# Designing a minibinder for a YueI family protein

The target is a YueI family protein from a Bacillota bacterium, possibly just one domain of it.

Target sequence: MGNTFKNKSELDKAIIAGAFGPPELKKDEKLRYLGFFRERVVQAITFDQLKTLPGKKAIEKALNDKKAFELAVRSECRSEAMPLISLANKKGVSFTVVNNPKFIGEVAIVVVAKEAVDVPKVMAEDE

Starting binder sequence: DALERALERHAPDPGENRALFDRLFRIAERYFALFLRHRDSAAAVVAILEDFDREVERVAPTRPGGRAAARRVFALFNELILEAEGEGRYRFVP

Structure prediction before any mutation:
Amino acid sequence: MGNTFKNKSELDKAIIAGAFGPPELKKDEKLRYLGFFRERVVQAITFDQLKTLPGKKAIEKALNDKKAFELAVRSECRSEAMPLISLANKKGVSFTVVNNPKFIGEVAIVVVAKEAVDVPKVMAEDE
Amino acid sequence: DALERALERHAPDPGENRALFDRLFRIAERYFALFLRHRDSAAAVVAILEDFDREVERVAPTRPGGRAAARRVFALFNELILEAEGEGRYRFVP
Repeated sequence: MGNTFKNKSELDKAIIAGAFGPPELKKDEKLRYLGFFRERVVQAITFDQLKTLPGKKAIEKALNDKKAFELAVRSECRSEAMPLISLANKKGVSFTVVNNPKFIGEVAIVVVAKEAVDVPKVMAEDE
Repeated sequence: DALERALERHAPDPGENRALFDRLFRIAERYFALFLRHRDSAAAVVAILEDFDREVERVAPTRPGGRAAARRVFALFNELILEAEGEGRYRFVP
């Protein structure tokens, strides 16, 4: 008889979920946030929010946060984001321009901390 | 070389303003050389990017097809830098 669905089955389900679930979910999460785990994100904005004053202000505020470690910008909007990149440089915050065709979603810019900060809301408000 | 490949991948379509693209490409070529010389300095890289953007934005709107030509040259320039850094990203620490 082949299947061990009793007590071993619950362990096997957890192992299978671990092998196909949580690691892949964490990988997808990083693809949504420009290669960073969500818990490191201080602030994120979309391509559309980058075109707005509130979106720009959200990133400026995040760059003033003492935990701000790096500004990451999607290559498609590097020139539009240049004032924010310049500000990051003036504040001594590292900047990174990234291009990964596997990125998911509309996040264009993130400010990240060196370690987990677990802010409850990382996306800027729509206006 | 990387410059030739990037040029071929971003060449204008028929009907686009080839002369304007070629002019913007010469600007990109000059600023890419500056990048290669100074890429160990975050301040220098920021200045190079700012000056490159300003030059493209000054020249492109003066001619028909400027938005399309600028878009191609920005994409070309980003590709050159990403290839030179070798990882699909470039990072600078002040």

Everything said here about structures and binding comes from computational prediction, not measurement.

## Val46 to Ile and Leu49 to Ile

Problem: In the binder's third helix, Val46 rests against the target's Ser86, Asn89 and Phe95, and Leu49 against its Arg78 and Met82. What happens with isoleucine at both?

Solution: Predicted binding is much weaker. Both keep their partners and Ile46 adds the target's Ile85, but the binder's Glu50 loses its hydrogen bond to the target's Ser86, and contacts with Ser79 disappear. The new shapes may seat the helix less well.

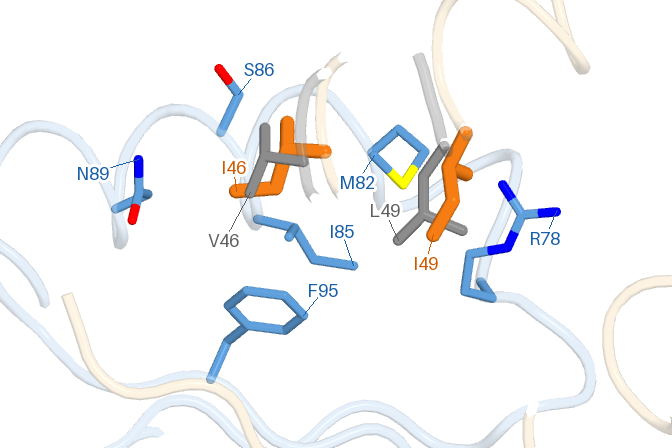
Val46 to Ile and Leu49 to Ile, with old side chains gray, new ones orange and target residues, including Met82, Ser86 and Phe95, blue. Each close-up shows one of several predicted models, with close polar atoms joined by dashes; the text follows the consensus of the predictions, so the two can differ.

## Arg91 to Gln and Phe92 to Gln

Problem: On the binder's strand, Arg91 forms a salt bridge with the target's Glu70, hydrogen-bonds to its Ser94 and touches its Thr96. Phe92 meets the target's Phe95 through packing and backbone hydrogen bonding. Can glutamines do these jobs?

Solution: Predicted binding is reduced. The binder shifts, the salt bridge goes, and backbone bonds to the target's Phe95, Val97 and Asn99 are lost. The charge, the aromatic ring or both probably hold the strand in place.

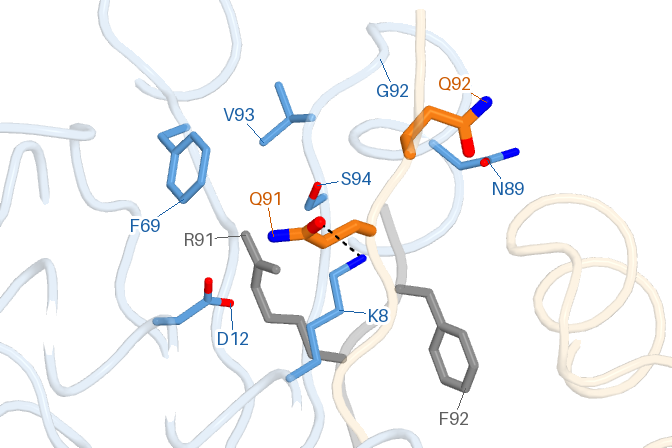
Arg91 to Gln and Phe92 to Gln near the target's Phe69, Asn89 and Ser94, with the old binder laid onto the new pose.

## Leu49 to Phe and Val93 to Pro

Problem: Leu49 lies against the target's Arg78 and Met82, while the binder's loop residue Val93 only grazes the target's Ser94. How do a larger ring and a stiffer loop fare?

Solution: The variant is inferior by the score. Both residues keep their contacts, but the binder's Tyr90 and Pro94 lose some packing. Either added bulk or the constrained backbone could be responsible.

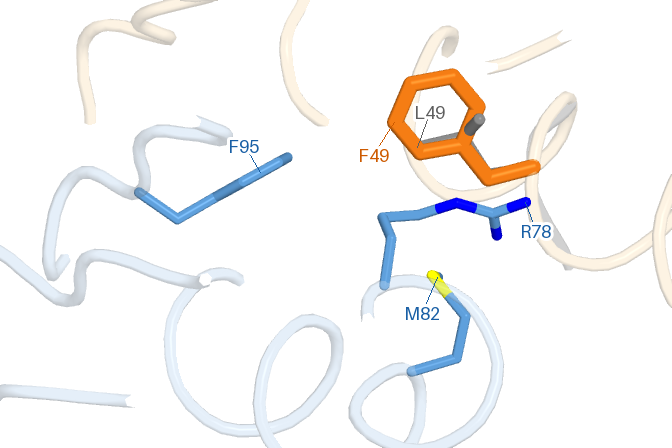
Leu49 to Phe beside the target's Arg78, Met82 and Phe95.

## Asp53 to Ile

Problem: Asp53, in the third helix, makes a salt bridge with the target's Arg78 and touches its Ser79. Can a hydrophobic residue stand in?

Solution: Predicted binding is greatly reduced, and the binder has no reliable placement on the target. Isoleucine cannot balance arginine's positive charge, which suggests that this salt bridge anchors the helix.

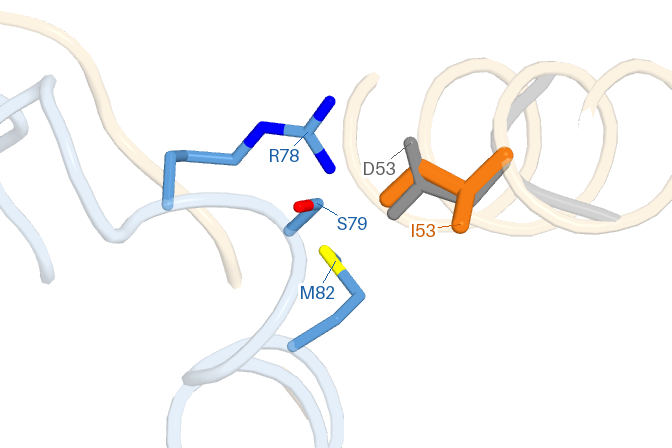
Asp53 to Ile, laid onto the earlier design's pose, near the target's Arg78, Ser79 and Met82.

## Pro94 to Thr

Problem: The binder's last residue, Pro94, nestles against the target's Asn89, Gly92, Val93 and Ser94. What does a polar side chain change?

Solution: Predicted binding is essentially unchanged, so proline stays. Threonine hydrogen-bonds to the backbone of the target's Gly92 and Val93, and its own backbone bonds to Ser94. At a chain end, such bonds may merely replace bonds to water.

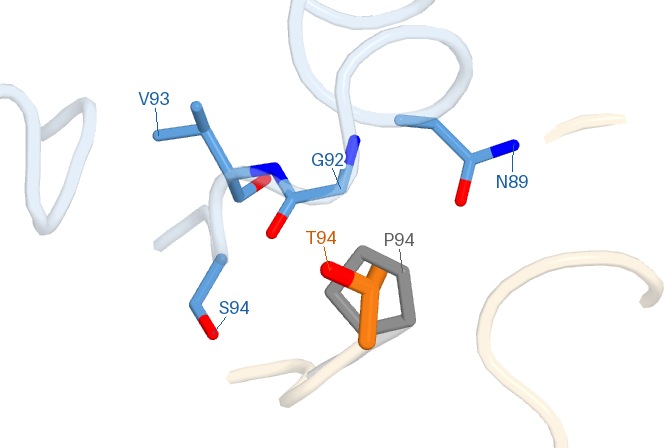
Pro94 to Thr with the target's Asn89, Gly92, Val93 and Ser94.

## Glu50 to Thr and Leu82 to Tyr

Problem: Glu50 lies along the target's Met82 and hydrogen-bonds to its Ser86. Leu82, in the binder's fourth helix, touches the target's Asn99. What follows from shortening one and enlarging the other?

Solution: Predicted binding is weaker. Thr50 loses the hydrogen bond and scarcely reaches the methionine, while Tyr82 gains no new partner. Lost reach at position 50 is a plausible cause, though the tyrosine may contribute.

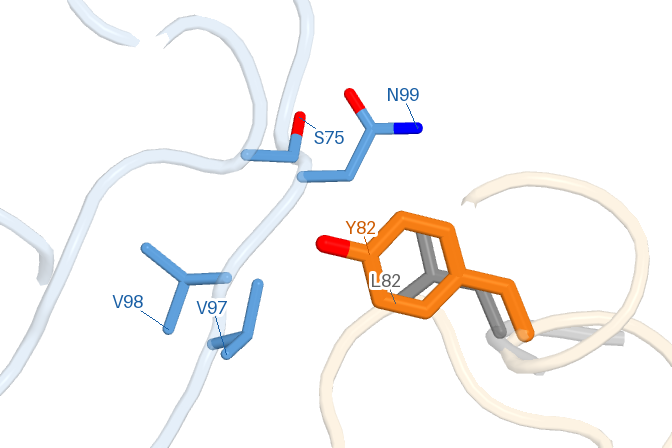
Leu82 to Tyr near the target's Ser75, Val97, Val98 and Asn99.

## Ala43 to Asn

Problem: Ala43, in the third helix, only brushes the target's Asn89. Does an amide here make a difference?

Solution: Predicted binding stays about level, and alanine is kept. Asn43 does hydrogen-bond to Asn89, but a bond at the rim of the interface probably adds little.

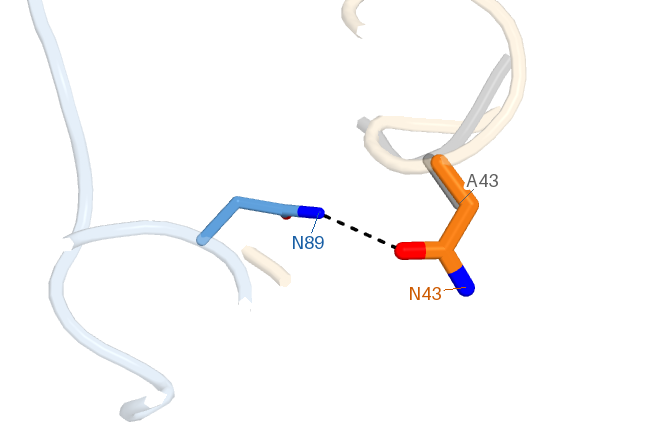
Ala43 to Asn beside the target's Asn89.

## Leu49 to Arg and Gly88 to Phe

Problem: Leu49 contacts the target's Arg78 and Met82. Gly88, just before the binder's strand, shares a backbone hydrogen bond with the target's Asn99. How are two larger residues received?

Solution: The variant is far inferior by the score, with no trustworthy pose. Arg49 might repel the target's Arg78, and Phe88 might resist a backbone shape that glycine allows. Either could be enough.

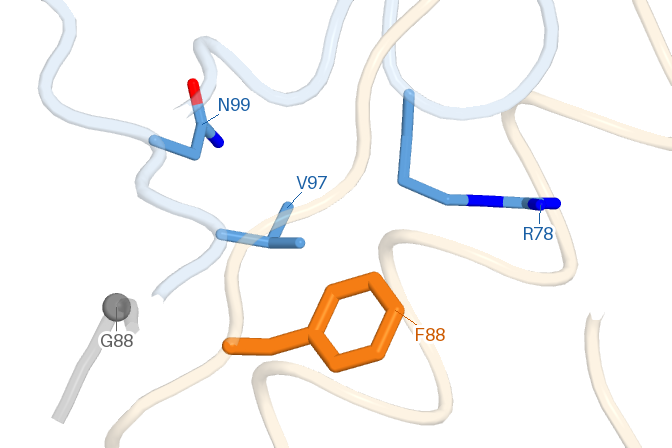
Gly88 to Phe, laid onto the earlier design's pose, near the target's Arg78, Val97 and Asn99.

## Tyr90 to Val

Problem: Tyr90, in the binder's strand, hydrogen-bonds backbone to backbone with the target's Val97 and also leans on it. What does a smaller side chain do?

Solution: Predicted binding is improved, making this the best design so far. The backbone pairing survives without the ring. The binder's Leu82 moves from the target's Asn99 to Val97, and Arg91 gains packing with the target's Phe69 and Ser94. Valine branches at its beta carbon, a shape that favors strands, so it may steady the pairing while giving neighbors room.

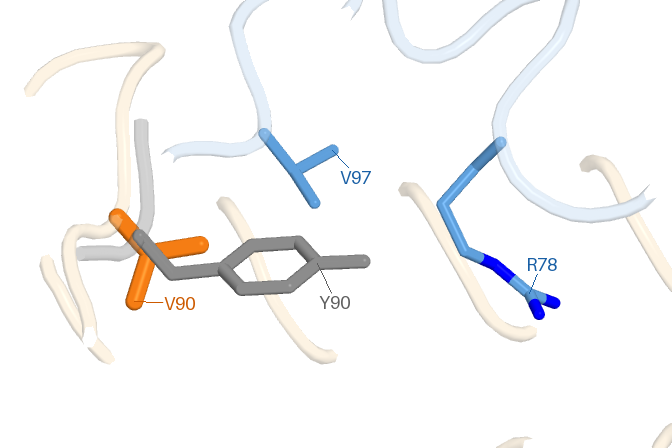
Tyr90 to Val with the target's Arg78 and Val97.

## Ala42 to Thr and Val46 to Phe

Problem: In the design now carrying Val90, Ala42 skims the target's Asn89 and Phe95, and Val46 sits against those residues and Ser86. What does extra bulk at both bring?

Solution: Predicted binding is reduced. Thr42 remains marginal, while Phe46 trades the target's Asn89 and Phe95 for Met82 and Ile85. Glu50 again loses its bond to the target's Ser86, hinting that the ring is too big for valine's place.

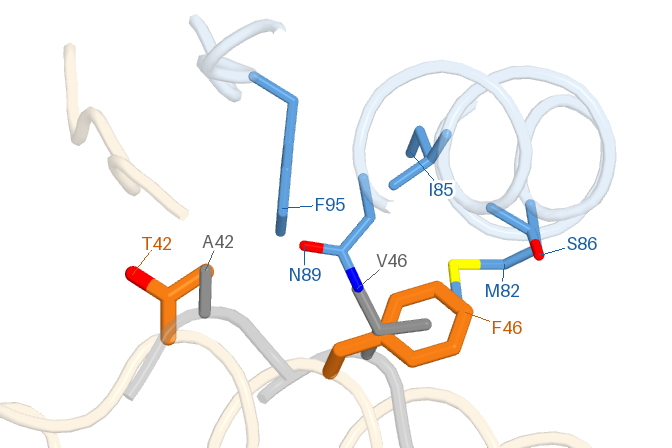
Val46 to Phe and Ala42 to Thr among the target's Met82, Ile85, Ser86, Asn89 and Phe95.

## Phe77 to Tyr and Phe92 to Glu

Problem: Phe77, in the fourth helix, has no consistent target contact, whereas Phe92 pairs with and lies against the target's Phe95. What if both become more polar?

Solution: Predicted binding is much weaker. Tyr77 just grazes the target's Arg78, Glu92 hardly meets Phe95, and backbone bonds to the target's Phe95, Val97 and Asn99 vanish. This echoes the variant containing Gln92, so losing that ring is the likelier cause.

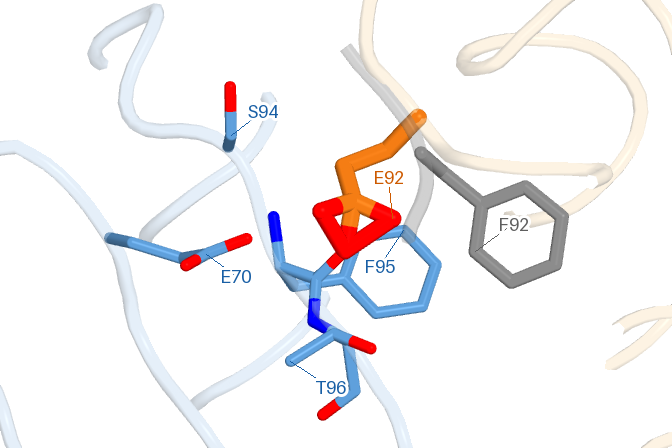
Phe92 to Glu near the target's Glu70, Ser94, Phe95 and Thr96.

## Asp53 to Met and Phe92 to Met

Problem: Asp53 pairs its charge with the target's Arg78, and Phe92 sits against the target's Phe95. Can flexible methionines serve at both?

Solution: Predicted binding is sharply reduced, and no dependable pose emerges. Replacing Asp53 alone had a similar effect, so the missing salt bridge may suffice. Little can be concluded about Met92.

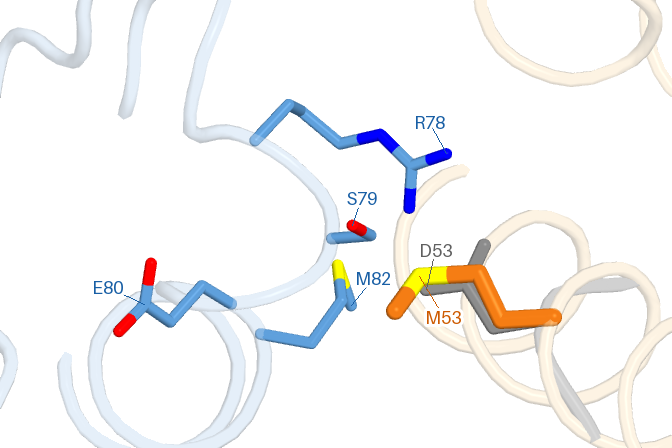
Asp53 to Met, laid onto the earlier design's pose, near the target's Arg78, Ser79, Glu80 and Met82.

## Val46 to Leu and Arg89 to Val

Problem: Val46 touches the target's Ser86, Asn89 and Phe95. The binder's Arg89 lies across the target's Thr96 and Val98. How do leucine in the helix and another valine in the strand fare?

Solution: By the score, this variant is far inferior. Leu46 keeps only the target's Asn89, and Val89 only Val98. As in both earlier variants enlarging position 46, Glu50 loses its bond to the target's Ser86. That suggests a tight fit, although each variant carried a second replacement.

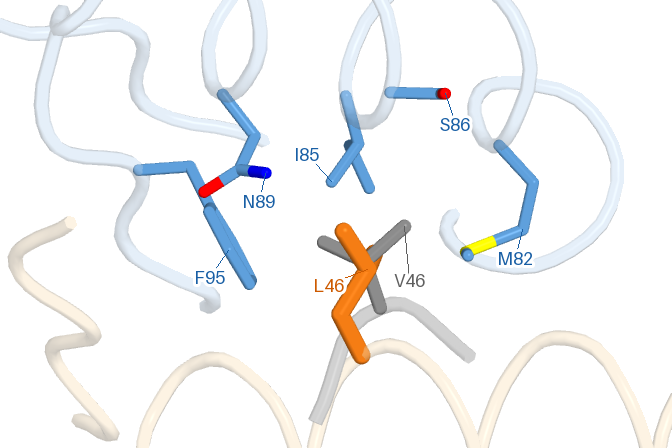
Val46 to Leu among the target's Met82, Ile85, Ser86, Asn89 and Phe95.

## Asn78 to Asp

Problem: The binder's Asn78, in the fourth helix, hydrogen-bonds to the target's Arg78 and Ser75 backbone. What does a negative charge do here?

Solution: Predicted binding is about the same, and asparagine remains. Asp78 forms a salt bridge with the arginine but gives up the Ser75 bond, so gain and loss may cancel.

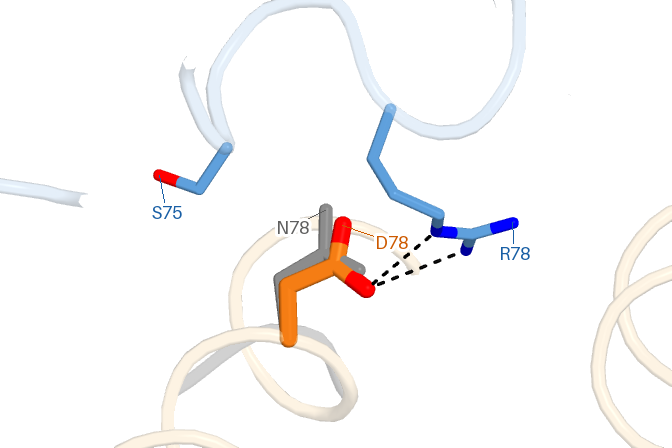
The binder's Asn78 to Asp with the target's Ser75 and Arg78.

## Asp40 to Arg and Val90 to Ile

Problem: Asp40, in a binder loop, makes no lasting target contact. Val90 pairs its backbone with the target's Val97. What comes of reversing one's charge and lengthening the other?

Solution: Predicted binding is stronger, and this becomes the best design so far. Arg40 still has no steady partner, and Ile90 keeps the pairing. The binder's Ala42 now packs against the target's Phe95, and Leu82 regains its Asn99. Isoleucine retains beta branching and may fill space better, but an indirect contribution from Arg40 cannot be excluded.

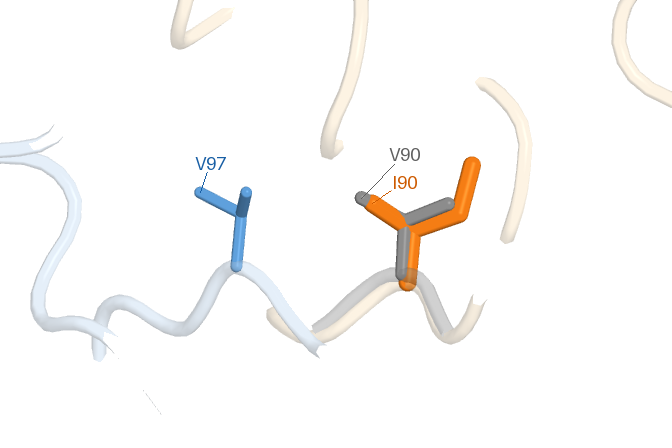
Val90 to Ile beside the target's Val97.

## Ala42 to Phe and Glu50 to Tyr

Problem: With Arg40 and Ile90 in place, Ala42 contacts the target's Phe95, and Glu50 contacts its Met82 and hydrogen-bonds to its Ser86. How do two aromatic rings fit?

Solution: Predicted binding is far weaker. Phe42 adds the target's Asn89, and Tyr50 bonds to the Met82 backbone instead of Ser86. However, Val46 loses the target's Phe95 and Arg91 its Ser94. The rings may push established contacts apart.

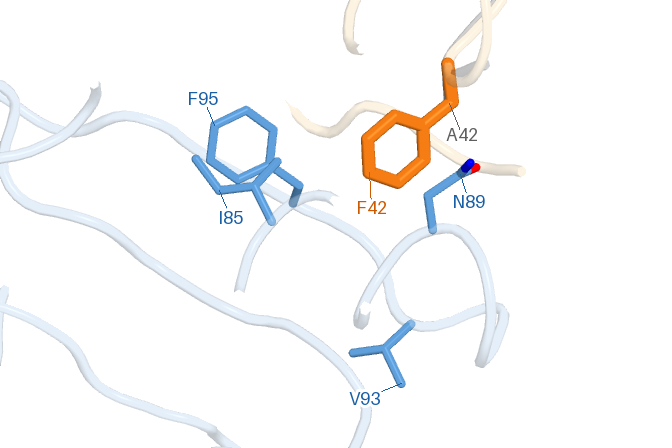
Ala42 to Phe near the target's Ile85, Asn89, Val93 and Phe95.

## Asn78 to Ser

Problem: The binder's Asn78 still hydrogen-bonds to the target's Arg78 and Ser75 backbone. What happens with a shorter side chain?

Solution: Predicted binding is practically unchanged, so asparagine is retained. Ser78 makes neither bond and only skims both residues. Together with the aspartate result, this suggests that these bonds contribute little.

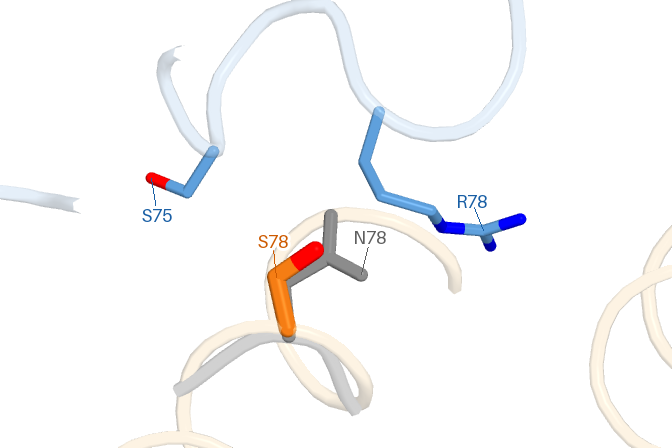
The binder's Asn78 to Ser with the target's Ser75 and Arg78.

## Ala43 to Arg and Ile90 to Leu

Problem: Ala43 lightly touches the target's Asn89, and Ile90 pairs with the target's Val97. How does arginine at the rim combine with an isomer of isoleucine in the strand?

Solution: The variant is inferior by the score. Arg43 stays marginal and Leu90 keeps the backbone pairing, but Ala42, Leu82 and Arg91 each lose some packing on the target. Leucine lacks the beta branch of valine and isoleucine, which could explain this, though Arg43 may share responsibility.

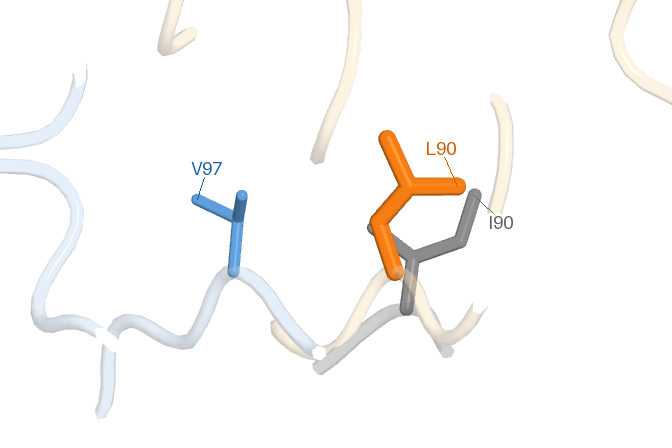
Ile90 to Leu beside the target's Val97.

## What this target wants from a binder

The best design overall differs from the start by Asp40 to Arg and Tyr90 to Ile. Its predicted binding is much stronger, and its interface is modelled with confidence.

Final binder sequence: DALERALERHAPDPGENRALFDRLFRIAERYFALFLRHRRSAAAVVAILEDFDREVERVAPTRPGGRAAARRVFALFNELILEAEGEGRIRFVP

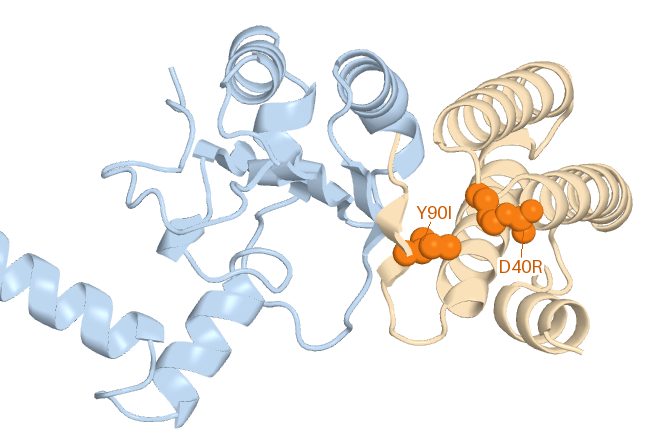
The final complex, with the target pale blue, the binder pale orange and side chains that differ from the start as orange spheres.

The predictions favor a binder that pairs a strand with the target's Phe95 to Asn99 segment and lays a helix along its Arg78 to Asn89 stretch.

On the binder's strand, they favor beta-branched valine or isoleucine at position 90. Less certainly, since these were changed only in pairs, they favor glycine at 88, arginine at 89, a positive Arg91 facing the target's Glu70, and an aromatic Phe92 against the target's Phe95.

On the binder's helix, the clearest preference is a negative Asp53 opposite the target's Arg78. Paired replacements also point toward compact Ala42 and Val46 near the target's Phe95, Leu49 against its Met82, and Glu50 reaching its Ser86.

The predictions argue against removing the charge at binder position 53, putting polar residues at 92 or crowding the helix face. New polar bonds from binder positions 43, 78 and 94 bring no clear predicted gain.